# Shaping a minibinder against a DUF493 protein

A phenylalanine, flanked by lysine and valine, sits in the last strand of the target, a DUF493 domain-containing protein from an unclassified Sulfurospirillum.

Target sequence: MAISQELKLDYPCRWQYKAIVESGVDVHSLVVAILDEREFSLRPSKNSAQGKYESHTITVLVHSDDDRKTIFETLKKEEKIKFVL

Starting 92-residue minibinder: NEEEGLSEEEQLEKGLKLAKKYKKIIENAPSDAEAMEKLIEQIKQLEDFIFEILQEASKEYHENPKPGKSLKEIIVDILKMFIKKLKKKLNQ

This is the structural model for those sequences.
Amino acid sequence: MAISQELKLDYPCRWQYKAIVESGVDVHSLVVAILDEREFSLRPSKNSAQGKYESHTITVLVHSDDDRKTIFETLKKEEKIKFVL
Amino acid sequence: NEEEGLSEEEQLEKGLKLAKKYKKIIENAPSDAEAMEKLIEQIKQLEDFIFEILQEASKEYHENPKPGKSLKEIIVDILKMFIKKLKKKLNQ
């Protein structure tokens, strides 16, 4: 029988979020505003499709479970970000 | 929307085909990153149900991460449940 265990992350650690936006959205400006003084890296989708949506990967150093979840929820609240993955 | 004018059964069959297609694409991707890129390419042609599945999977992944449980695996699990529900409705 496999033992089901909650993952315990070693903080601080790098965590990734994917922001799905409509094409043409300036994600860098949005993320700068959301993350304020926090350092992050932003990587756009590798094969920019001629489509309605784009994916951008945000990598940020998180310091706790609460920090990780708060960043996720803050990104989700941004109207120009359709989904956070 | 292309689904305007389709019967409920036709919409369910279309949804089932798409869900099976996405499950296979995601299962065969070598990483979460490649799975997401492939899925995003398809999203411009998709029903809102896939966005709902992605949102559910993302919430589980970010709020309750588990050892050895990747985002793509969570998406596959949710798609399996969704496919099962659609098959049940089609058999009623």

All structures and changes in binding here are computed, not measured. Each candidate mutates the best design so far and is compared with it. Residues belong to the binder unless marked as the target's.

## Helices 2 and 3

Does K44->G + K59->Q improve binding to the target?

Prediction: No, binding declines. Neither this candidate nor the start has a reliable placement on the target, so contacts cannot explain the loss. Each helix gives up a lysine, and glycine may also loosen helix 2.

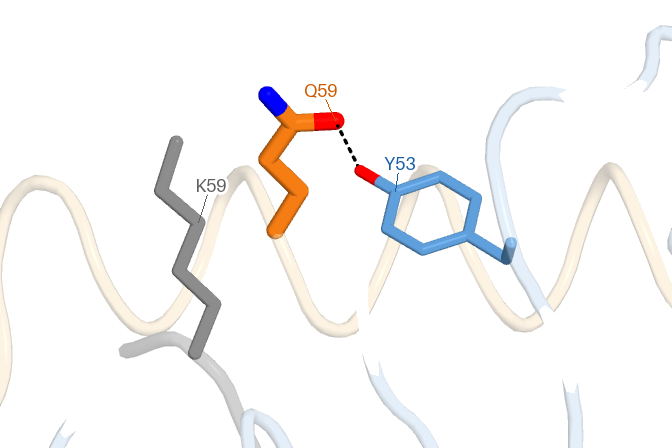
K59->Q near target Y53, with the old binder laid onto the new pose, the old side chain gray, the new one orange and the target blue. These views use one predicted model apiece and draw its polar contacts as dashes; some don't hold up in repeat predictions, and the text doesn't count them.

Which binds more tightly, the I43->V candidate or the starting design?

Prediction: Neither; they look equivalent. Valine shortens this helix 2 side chain by one carbon, and the binder's placement stays uncertain. I43 is retained.

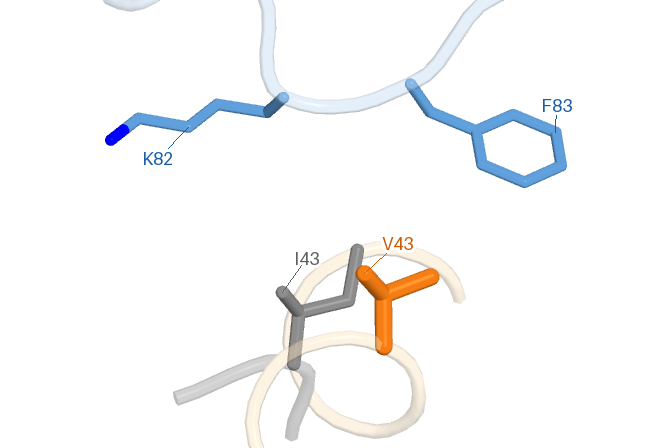
I43->V near target K82 and F83, with the old binder laid onto the new pose.

Can S58->K + E63->R be regarded as beneficial?

Prediction: No, it is detrimental. Helix 3 takes on long, positive side chains, but there is no trustworthy pose to show why that hurts.

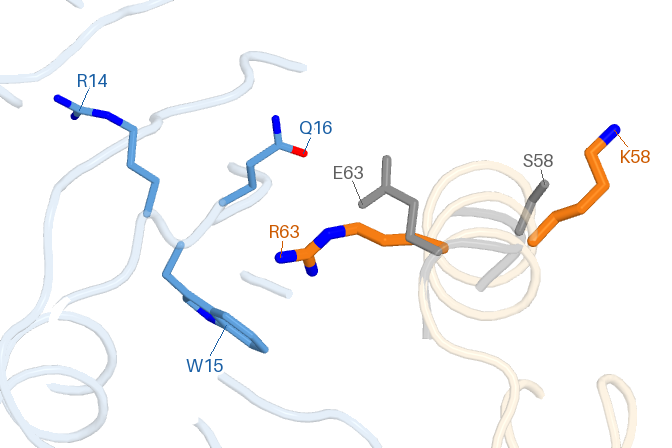
S58->K + E63->R near target R14, W15 and Q16, with the old binder laid onto the new pose.

Would E37->Q + L54->I hurt binding?

Prediction: No, it should help. A defined pose emerges, with I54 in helix 3 against target F83 and Q37 in helix 2 grazing target N47 and S48. Branched, nonpolar isoleucine plausibly suits the aromatic ring, though either mutation could be responsible. Both are carried forward.

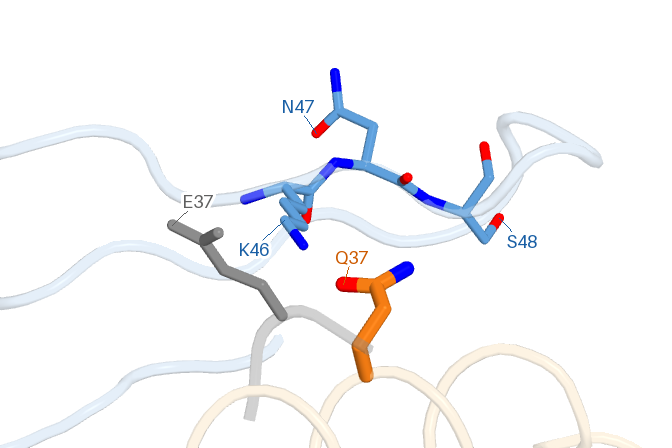
E37->Q beside target K46, N47 and S48.

## The end of helix 3 and its loop

Is H62->Q + P67->K expected to keep, gain or lose binding?

Prediction: Likely to lose a great deal. Beforehand, H62 nestles among target W15, Y17, F72 and L85, with hydrogen bonds to target W15, R68 and L85, while loop residue P67 rests on target E6 and L7. Afterward, the binder cannot be placed reliably. Losing either ring could contribute, and the pair is dropped.

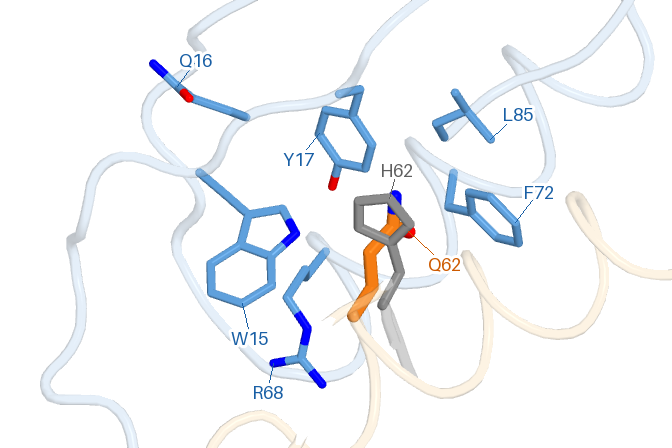
H62->Q laid onto the earlier pose, among target W15, Y17, R68, F72 and L85.

Is binding stronger or weaker with P65->M?

Prediction: Weaker. In the loop, P65 lies against target L7, W15 and R68 and shares a backbone hydrogen bond with that leucine. With methionine the pose becomes uncertain, perhaps because a long, flexible side chain fits this spot poorly.

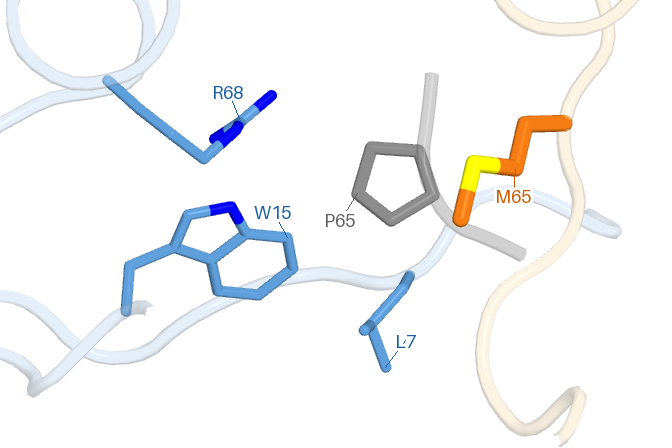
P65->M laid onto the earlier pose, near target L7, W15 and R68.

## Across the target's strands

Does L39->F + K44->A improve on the best design so far?

Prediction: Yes, binding improves. In helix 2, L39 has no lasting contact, whereas F39 reaches target I20, F83 and L85. K44 only brushes target K52, whereas A44 sits against target Y53. Both plausibly add nonpolar burial, so neither takes sole credit. Elsewhere, P67 gains target L9, while H62 loses target W15 and Q55 loses its hydrogen bond to the target's V84 backbone. Both mutations are kept.

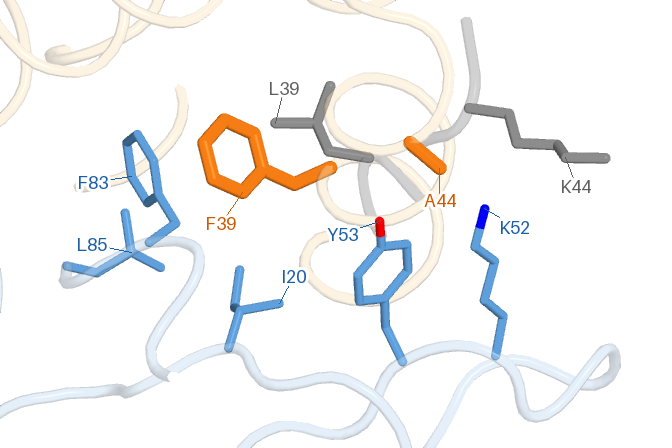
L39->F + K44->A with target I20, K52, Y53, F83 and L85.

Which binds more tightly, S58->T + H62->M or the best design so far?

Prediction: The best design so far, by a wide margin. In helix 3, S58 touches target F83 and hydrogen-bonds to the target's V84 backbone, as H62 does to its L85 backbone. The candidate has no dependable pose. Threonine's extra methyl may crowd the strand, and methionine cannot replace histidine's polar interactions.

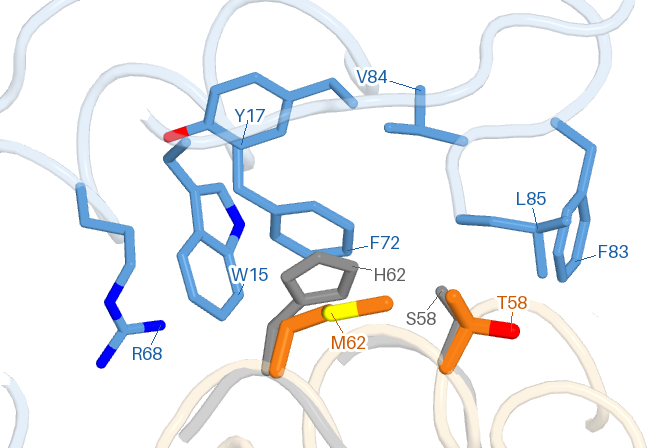
S58->T + H62->M laid onto the earlier pose, near target Y17, F72, F83, V84 and L85.

Is H62->Q beneficial on its own?

Prediction: No, it is inconsequential. Glutamine gives up target Y17 and L85, but keeps target F72 and the backbone hydrogen bond to target R68, adding a side-chain bond to that arginine. I78 replaces M36 against target L85. This tolerance casts suspicion on P67->K in the earlier pair, although the background has since changed. H62 stays.

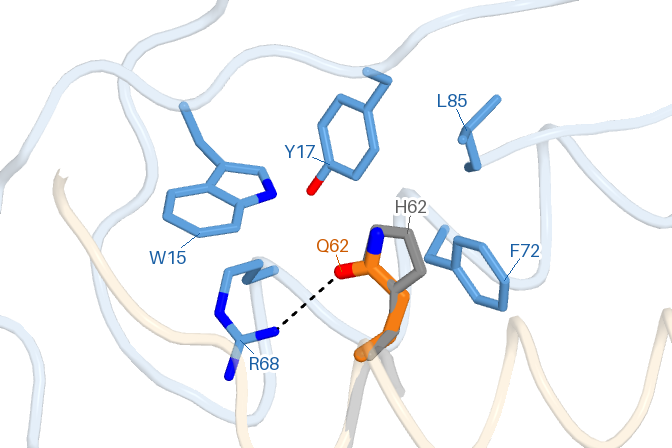
H62->Q among target W15, Y17, R68, F72 and L85.

Would I54->N hurt the binder's hold?

Prediction: Yes, badly. Asparagine still meets target F83 from helix 3, but F39 loses target I20. The likely cost is burying a polar amide against a hydrophobic ring.

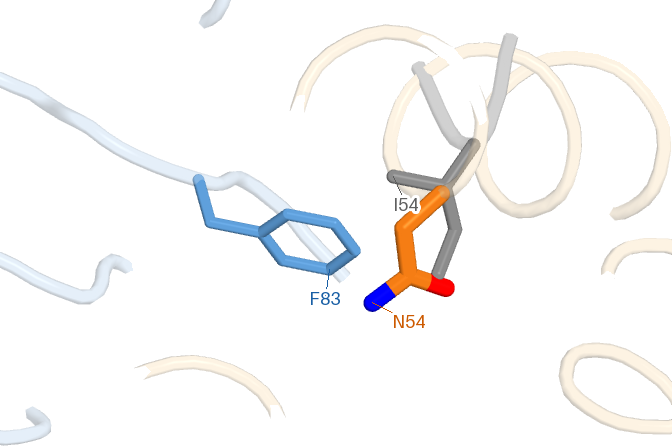
I54->N against target F83.

## Helix 3, the loop and neighboring helices

Should Q55->N + N64->E keep, gain or lose binding?

Prediction: Likely to lose binding. N55 preserves glutamine's contacts with target K76 and F83 and even hydrogen-bonds to that lysine. However, loop residue 64 leaves target E6, H62 loses target Y17 and its bond to target L85, and P67 loses target L9. The new bond apparently cannot offset these losses.

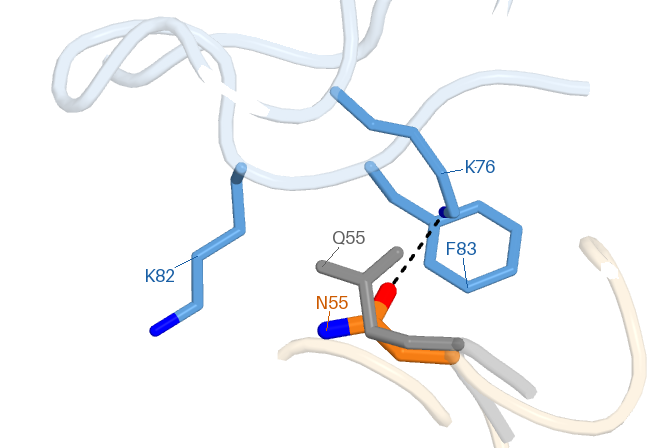
Q55->N beside target K76, K82 and F83.

Is binding stronger or weaker with P67->R + I75->V?

Prediction: Much weaker. P67 rests on target L7 and L9, and I75 in helix 4 skims target L85; the mutated binder has no clear placement. Both candidates with a positive residue at 67 fare very poorly, suggesting that these leucines prefer proline, but neither isolates that mutation.

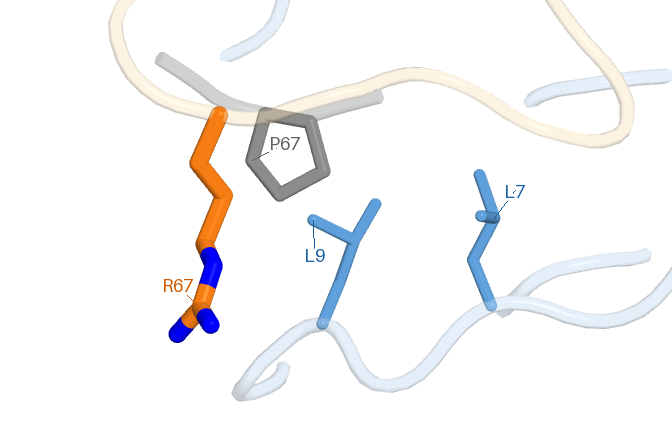
P67->R near target L7 and L9.

Does F39->L + E63->P improve binding?

Prediction: No, binding declines sharply. Leucine keeps target F83 but loses target I20 and L85, and residue 63 leaves target K69. The pose shifts, separating Q55 from target K76 and costing H62 its contact with target Y17 and its bond to target R68. Reduced hydrophobic coverage and a proline distorting helix 3 may both contribute.

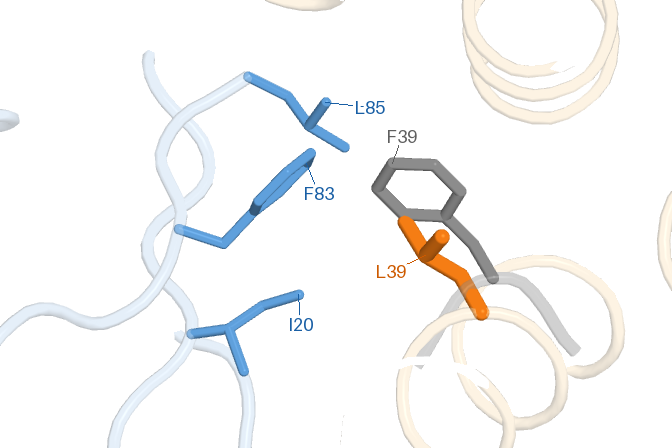
F39->L with target I20, F83 and L85.

## The start of helix 3 and beyond

Which binds more tightly, F51->L or the best design so far?

Prediction: The F51->L candidate. F51 contacts target K82 and F83, while leucine touches only the lysine. Hydrogen bonds return from Q55 to the target's V84 backbone and from H62 to target W15, although P67 loses target L9. The smaller side chain may let helix 3 settle better. L51 is carried forward.

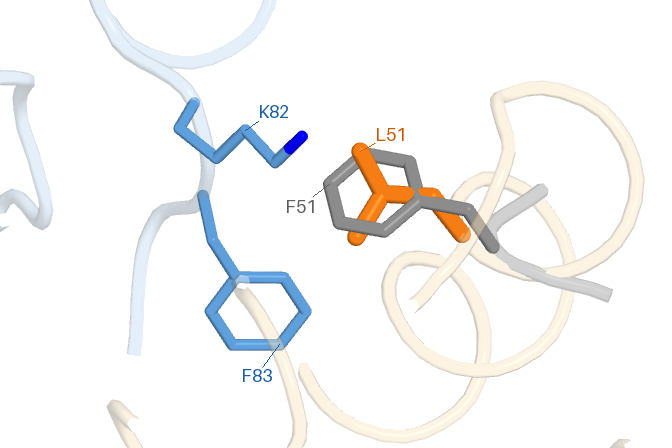
F51->L beside target K82 and F83.

Can E52->D + L71->F be considered beneficial?

Prediction: No, it is detrimental. Shortening E52 removes a faint contact with target K76. In helix 4, F71 keeps target K18 and adds target L85, but I75 loses that leucine and P67 loses target L7. The ring may displace neighboring contacts, and aspartate generally suits helices less well than glutamate.

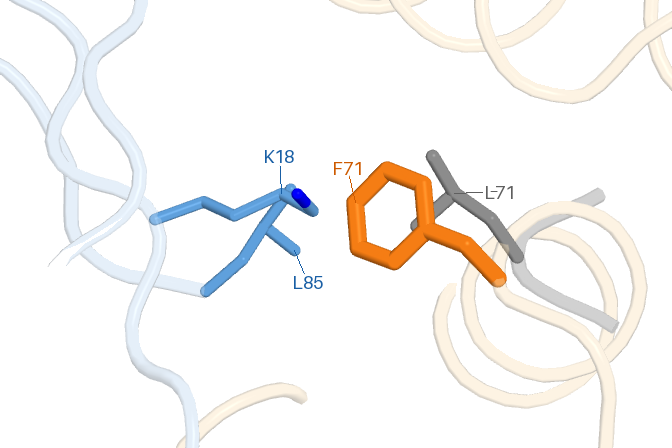
L71->F near target K18 and L85.

Would L51->M + P65->V hurt binding?

Prediction: No, likely no real effect. M51 keeps target K82 and adds target F83, while compact valine meets target W15 and R68 as proline does. P67 regains target L9, but M36 loses target K18 and H62 loses its hydrogen bonds to target W15 and L85. Gains and losses seem to cancel, and the pair is not adopted.

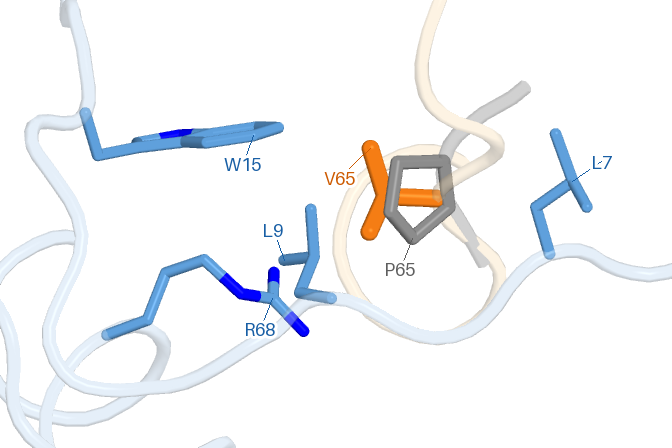
P65->V among target L7, L9, W15 and R68.

Is D48->K expected to keep, gain or lose binding?

Prediction: Likely to gain binding. Neither side chain makes lasting contact from this helix 3 position, but nearby L46 gains a backbone hydrogen bond to target K82. The benefit is probably indirect, perhaps through an adjustment of the adjoining loop. K48 is kept.

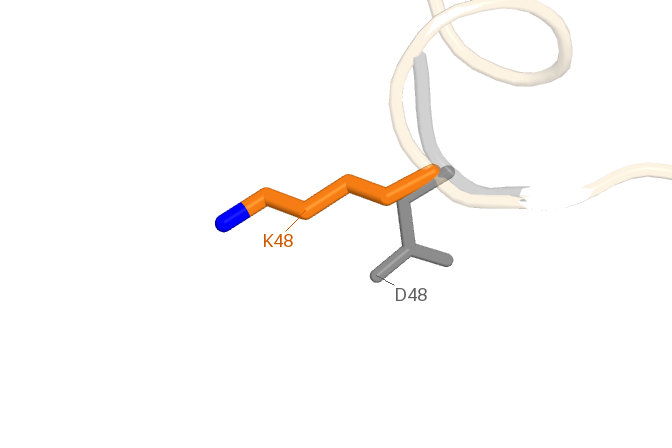
D48->K, with no target residue close enough to be drawn.

## The whole interface

The best design overall carries E37->Q + L39->F + K44->A + D48->K + F51->L + L54->I. It has a confidently modelled interface and is predicted to bind far better than the start.

Final sequence: NEEEGLSEEEQLEKGLKLAKKYKKIIENAPSDAEAMQKFIEQIAQLEKFILEIIQEASKEYHENPKPGKSLKEIIVDILKMFIKKLKKKLNQ

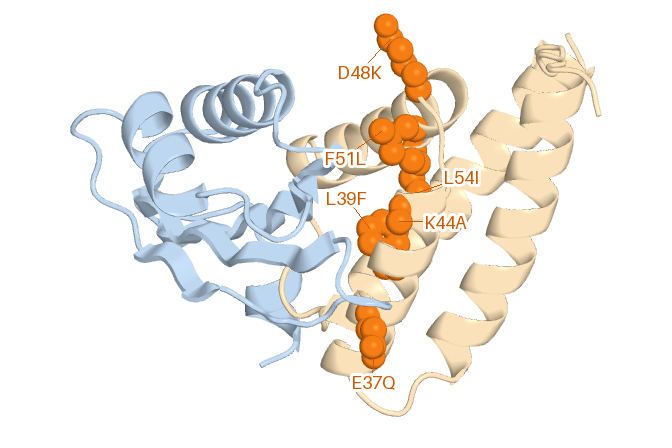
The final complex, with the target pale blue, the binder pale orange and side chains that differ from the start as orange spheres.

The predictions favor a hydrophobic cover over target I20, F83 and L85, supplied by M36, F39, I40, I43, I54 and I75. Position 54 is best kept nonpolar, and leucine beats phenylalanine at 51. An aromatic ring at 39 and a small alanine at 44, against target Y53, are favored as a pair.

Around this patch, they favor hydrogen bonds: Q55 and S58 to the target's V84 backbone, and the backbones of A44 and L46 to target K82, with lysine rather than aspartate at 48. Position 62 accepts histidine or glutamine beside target R68 and F72, and compact side chains appear to suit 65 and 67.

The predictions argue against asparagine at 54 and methionine at 65. On the weaker evidence of paired mutations, they also discourage positive charge at 67, proline at 63 and anything larger than serine at 58.